A minibinder against a Pseudomonas HD domain protein

The target was an HD domain-containing protein from Pseudomonas, possibly a single domain of a longer chain.

Target sequence: MQRSKDAYGTGNLFIAFAQAVAAYNRGEQNLAQAMGTAALVMENGGDEEQVIAALLLGHVHGHQPTHVSRIHRQFGGRVLRIVLECGLLMPKQGYLEPVDSGLLMDHLAEMQHDSLLVSVCSAIDGANRLLRALHAGDARYRSAHHRLTAVSYYESLIWGFSKYPLIPYKALKDVVTRVMLKAG

Its site was mostly helical and included a hydrophobic surface formed by L13, F14, F17, V21, Y24, L31, M35, A38, A39 and M42. Around this lay the loop residue Y8 and the charged residues E43, R129 and R132. The binder, 70 residues long, met the site with two helices.

Starting design: MIRYRRRLPDGRPPTRADRGARLRAYHRLFERVTTPEGMQAVIAAIQEFMRGILRGEAPDEFDEDEFLRL

Backbone model:
């Protein structure tokens, strides 16, 4: 059997994007991050549920239980699981915070491969966004402390993801190398 | 006029990677637009791109300058 065409055609992808836009309009989600992560998941061969999960990352982070129930009803348990597993790695604030290496490694060890792929794509998108912010002289990173904390965060992720060679962590490593050169 | 196309300009059907590359282009464009009108135009274009995926359509061509001039 030859697979030459992708079928993202259940309608749920369009609905998920509409929900990401609605959350963005309420100030609840970074739409650029959702788009960037979803695109990387598609480019890395992710299936429709993984792309939907990428669009919905952050919907359940610190949110009401009704968001969890809605994702389950509309998109199913697999989408919800991926969103919840990846959501614990997403930054909660405008600045990155130091990562507890033991907790990171424990969390990654419990993630299934489909969630690991979405997580590394989310990290690649975040690193690219950081690199662009550094190039632009973004005020958030004028402080050496904030730049070094951000680098340390991504170094921890690279170390963690390196234990899982079947995900595209090399792409993350490449971007973070450029981040380190610019930050330093 | 909206036209339905099932194949890329070179005649092959689109893959997940083709769709990802187009979404990434819209994502990069969204990060470059500076006006609310430009942002809404990119969102609308992505909605139409997603509708095209539902219909099995190949990614449509777009001109970034149309969005940046808004």
């Amino acid at each position: 059997m030859q697979r030459s065409k992708d079928a993202y055609g259940t309608g749920n992808l369009f609905i998920a994007f509409a929900q990401a836009v609605a959350a963005y309009n309420r100030g609840e989600q970074n739409l650029a991050q959702a788009m960037g992560t979803a695109a990387l998941v598609m480019e890395n061969g992710g299936d429709e549920e993984q792309v939907i999960a990428a669009l919905l990352l952050g919907h359940v982070h610190g949110h009401q239980p009704t968001h969890v129930s809605r994702i389950h009803r509309q998109f199913g348990g697999r989408v919800l699981r991926i969103v919840l597993e990846c959501g614990l790695l997403m930054p909660k604030q405008g600045y990155l915070e130091p990562v507890d290496s033991g907790l990171l490694m424990d969390h990654l060890a419990e993630m299934q491969h489909d969630s690991l792929l979405v997580s590394v794509c989310s990290a690649i998108d975040g690193a690219n966004r950081l690199l662009r912010a550094l190039h632009a002289g973004d005020a958030r990173y004028r402080s050496a402390h904030h730049r070094l904390t951000a680098v340390s965060y991504y170094e921890s992720l690279i170390w963690g993801f390196s234990k899982y060679p079947l995900i595209p962590y090399k792409a993350l490593k490449d971007v973070v190398t450029r981040v380190m050169l610019k930050a330093g | 006029m909206i036209r339905y196309r099932r194949r890329l300009p070179d005649g092959r059907p689109p893959t997940r990677a083709d769709r990802g590359a187009r979404l990434r282009a819209y994502h990069r464009l969204f990060e470059r637009v500076t006006t609310p009108e430009g942002m809404q135009a990119v969102i609308a274009a992505i909605q139409e791109f997603m509708r095209g995926i539902l219909r099995g359509e190949a990614p449509d061509e777009f001109d970034e300058d149309e969005f940046l001039r808004l």

All structures and outcomes described here were computed, and none was confirmed by experiment.

The first mutant was Q47A, in the binder's second helix, where the glutamine lay against the target's F14 and F17. The modelled interaction became much weaker. No reliable binding arrangement emerged, perhaps because alanine was too short to cover the aromatic rings.

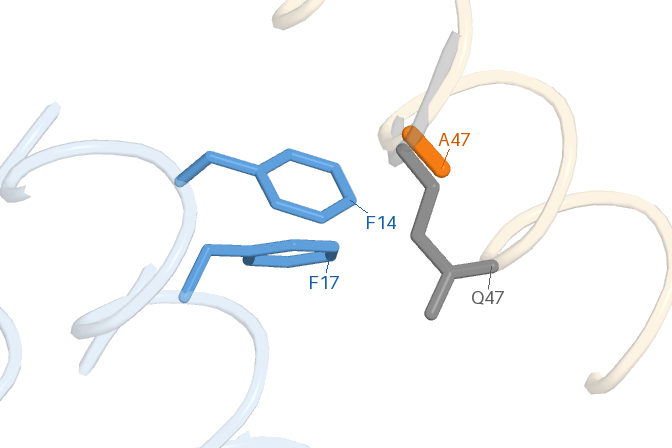
Q47A beside target F14 and F17, with the old side chain gray, the new one orange and target residues blue. Only one of the repeated predictions is pictured each time, with dashes for its possible hydrogen bonds; the text follows the consensus of the predictions, so the two can differ.

L23Q replaced a first-helix leucine that rested on the target's A38, A39 and M42. The predicted interaction weakened sharply, and the binder's position became uncertain. These nonpolar side chains probably offered an amide little in return for losing its water.

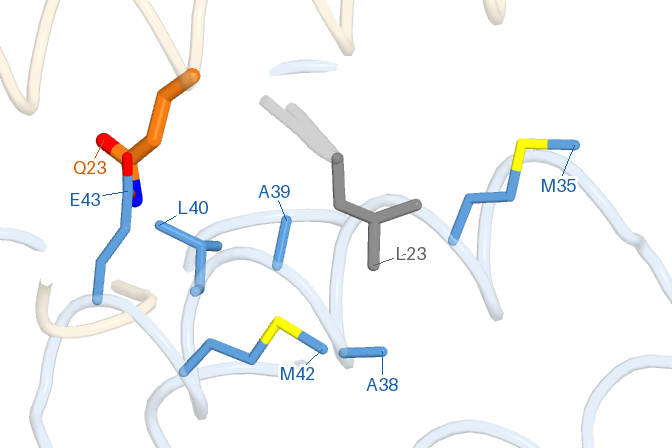
L23Q, laid onto the earlier pose, near target A38, A39 and M42.

In P14E+I43Q+M50D, the binder's loop proline had grazed target S4 and D6, while its I43 had touched V21, Y24 and L31, and its M50 had touched L13, F14 and F17. The modelled interaction was far weaker, with no dependable placement. Polar groups on hydrophobic surfaces were a likely cause, although the replacements could not be judged separately.

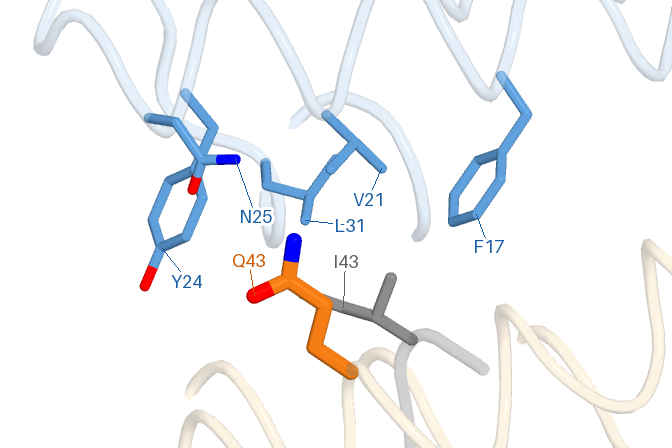
I43Q, laid onto the earlier pose, near target V21, Y24 and L31.

L54V shortened a second-helix residue that met the target's G11. The modelled interaction grew stronger, and this became the best design so far. Valine still touched G11, and binder R16 gained a hydrogen bond to the backbone of target K5. The smaller side chain may have let the binder settle differently.

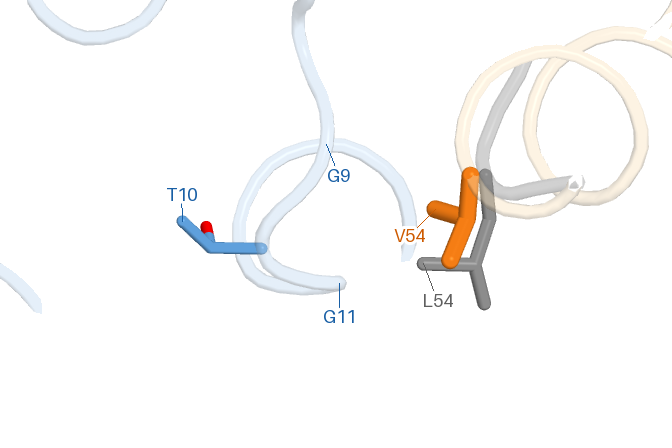
L54V beside target G9, T10 and G11.

R16P was made on that background. This first-helix arginine had hydrogen-bonded to the target backbone at K5 and G45, formed a salt bridge with D6, and touched Y8, G46 and D47. The predicted interaction strengthened, so the proline was kept alongside V54. It touched only Y8, while binder R19 took up a salt bridge with D6. Proline is often well tolerated near the start of a helix, and its rigidity may have outweighed the lost contacts.

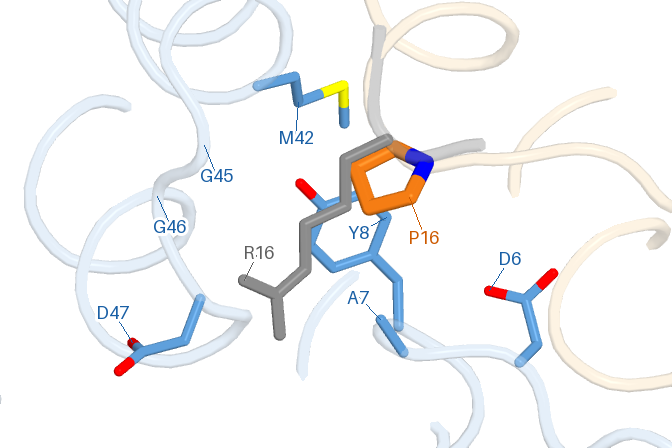
R16P near target D6, Y8, G45 and D47.

Q47A was then tried in the design carrying P16 and V54, where the glutamine still covered target F14 and F17. Again the modelled interaction was much weaker. The binder could not be placed reliably, reinforcing the inference that these rings needed a longer side chain.

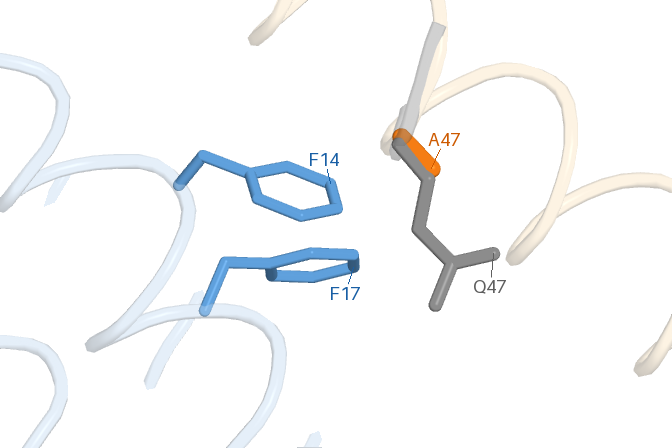
Q47A beside target F14 and F17.

I2V+I53V+V54R changed a binder loop residue with no lasting target contact, an isoleucine lying against target Y8, and the valine, which now only brushed G9 and G11. A much weaker predicted interaction resulted, with no clear arrangement. Shortening residue 53 or crowding arginine against the target's glycines could each have contributed.

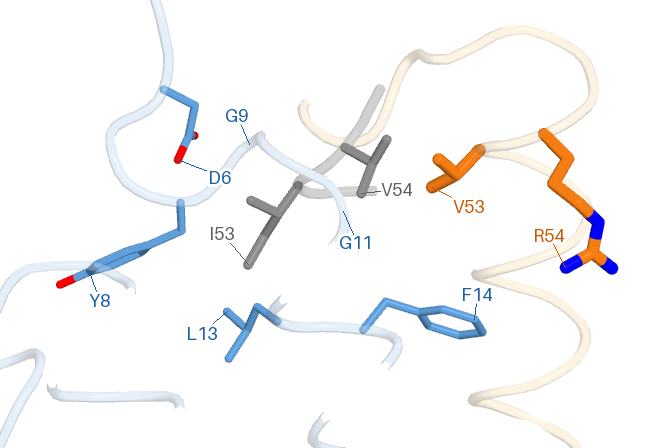
I53V and V54R, laid onto the earlier pose, near target Y8, G9 and G11.

R19K exchanged one positive side chain for another in the first helix, where arginine had paired with target D6 and leaned on Y8. The modelled interaction weakened greatly. Lysine kept the Y8 contact but lacked the salt bridge. Elsewhere, the backbone of binder A21 gained a hydrogen bond to target E43, and binder I53 reached L13. Arginine's longer reach and flat guanidinium group may have served D6 and Y8 together better than an amine could.

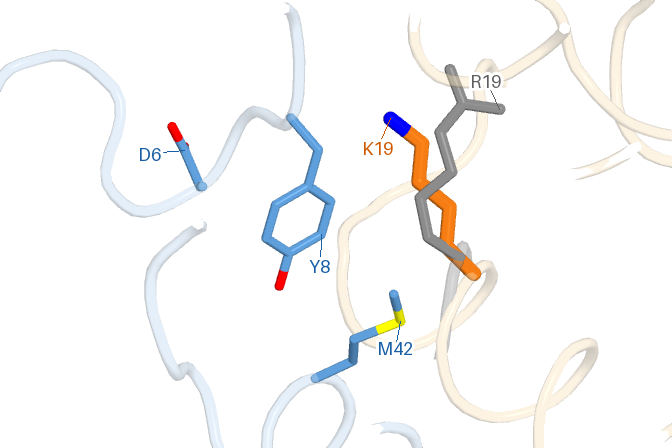
R19K near target D6, Y8 and M42.

R22A removed a first-helix arginine that had no persistent contact with the target. The predicted interaction became weaker. Alanine made no steady contact either, but the salt bridge from binder R19 to target D6 disappeared. Any effect was presumably indirect, and the contacts did not reveal its route.

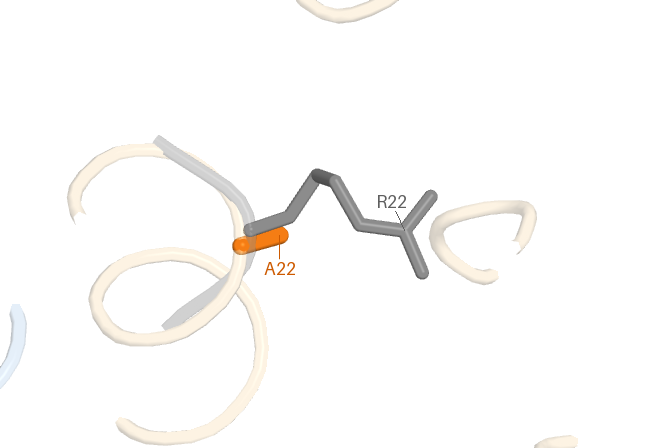
R22A, with no target residue close enough to be drawn.

I46W enlarged a second-helix residue that sat against the target's F17 and M35. The modelled interaction was far weaker, leaving the binder without a credible position. The indole ring was probably too bulky for this space.

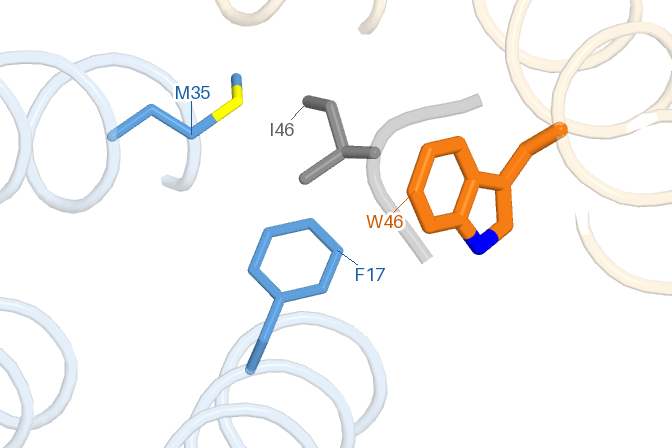
I46W, laid onto the earlier pose, near target F17 and M35.

P16K+F30Y+I43N altered the proline beside target Y8, the first-helix phenylalanine touching Y24, A32 and M35, and the isoleucine touching V21, Y24 and L31. The predicted interaction fell steeply, and no reliable arrangement was found. Added polarity near Y24 was a plausible cause, but the lysine might also have mattered.

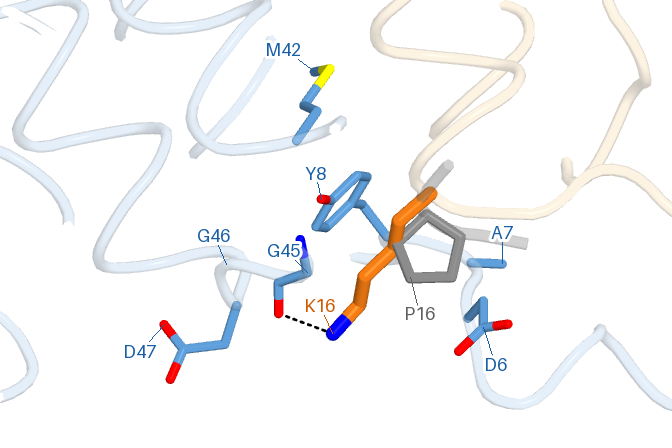
P16K near target D6, Y8 and D47.

F30I changed only the binder phenylalanine that met target Y24, A32 and M35. This mutant gave a much weaker modelled interaction. Isoleucine touched L31, A32 and M35 but missed Y24. Binder I43 also lost Y24 and reached F17, while binder P16 and R19 left Y8. Binder L23 and R24 gained contacts with M35 and A39, respectively. The pattern suggested that the binder had shifted, and that phenylalanine's shape mattered as well as its hydrophobicity.

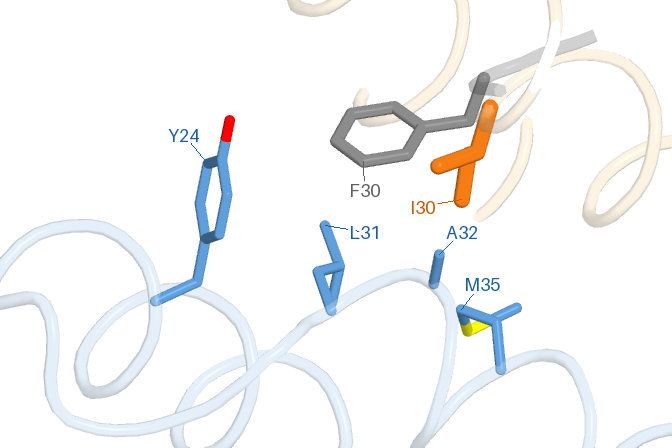
F30I among target Y24, L31, A32 and M35.

R22A+H27A+I46V shortened three binder side chains. R22 had no steady partner, H27 in the first helix had hydrogen-bonded to the backbone of target A32 and touched M35 and G36, and I46 had met F17 and M35. The modelled interaction became stronger, and all three replacements were carried forward.

A22 remained without steady contact, A27 touched only M35, and V46 kept both of its partners. Binder L23 gained contact with M35, the backbone of binder A21 hydrogen-bonded to E43, and binder R28 came near the like-charged target R132. Smaller side chains may have let the helices sit closer around M35. Because R22A alone had weakened the predicted interaction, the gain probably came from H27A, I46V or the combination.

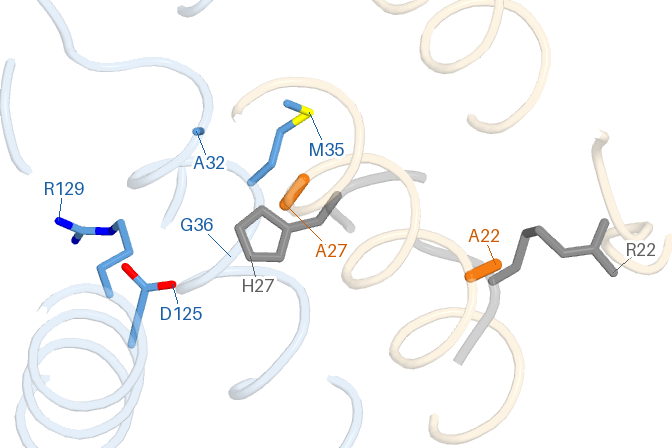
H27A and R22A, with target A32, M35 and G36.

F30H+E31V+I53Q followed. Binder F30 had by then contacted target Y24, L31, A32 and M35; E31 had touched A32 and R129 and formed a salt bridge with R132; and I53 had rested on Y8. The predicted interaction weakened markedly, with no trustworthy placement. Lost hydrophobic contact and the removal of a complementary charge were both possible reasons.

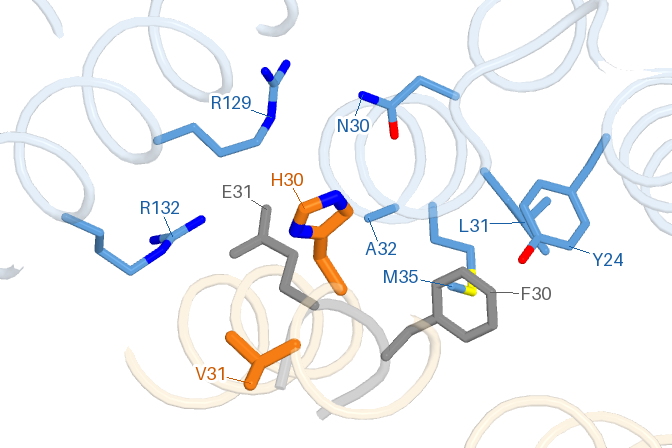
F30H and E31V, laid onto the earlier pose, near target Y24, M35, R129 and R132.

M50F+A58V+D60E changed the binder methionine lying on target L13, F14 and F17, along with two loop residues that made no lasting contact. The modelled interaction was essentially unchanged, and the replacements were not kept. Phenylalanine met the same partners, and the loop residues still had none, suggesting that this patch could accommodate either large nonpolar side chain.

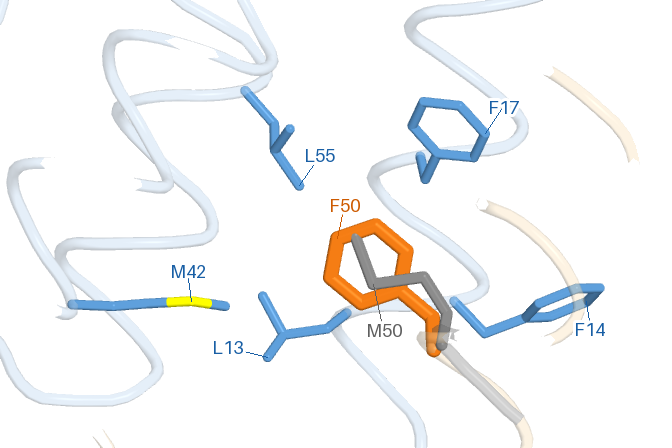
M50F against target L13, F14 and F17.

The best design overall carried R16P+R22A+H27A+I46V+L54V. Its predicted interaction was far stronger than that of the starting design, and its interface was modelled with confidence.

Final design: MIRYRRRLPDGRPPTPADRGAALRAYARLFERVTTPEGMQAVIAAVQEFMRGIVRGEAPDEFDEDEFLRL

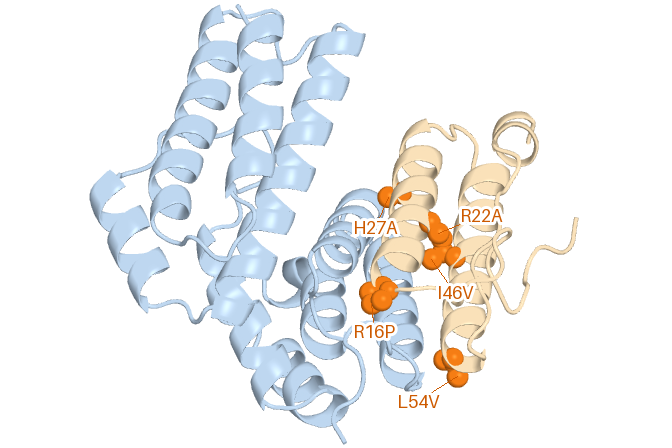
The final complex, with the target pale blue, the binder pale orange and side chains that differ from the start as orange spheres.

For this target, the predictions favored well-fitted cover of the hydrophobic surface. On the binder's first helix, that meant leucine at 23 against target M35, A38, A39 and M42, and phenylalanine at 30 against Y24, L31, A32 and M35. On the second, it meant glutamine rather than alanine at 47 over F14 and F17, with methionine or phenylalanine at 50. Binder I43, near Y24, and I53, on Y8, also seemed worth keeping, although they were changed only in combinations.

Compact binder residues were favored at 16 and 54 and, as part of a combination, at 27 and 46. At the edges, binder R24 paired with target E43 and binder E31 with R132, though neither was tested alone. Arginine was preferred to lysine at binder position 19, even though it was not among the final design's main contacts. The predictions argued against new polar groups on the hydrophobic surface, tryptophan at 46, and trading the ring at 30 for a branched side chain.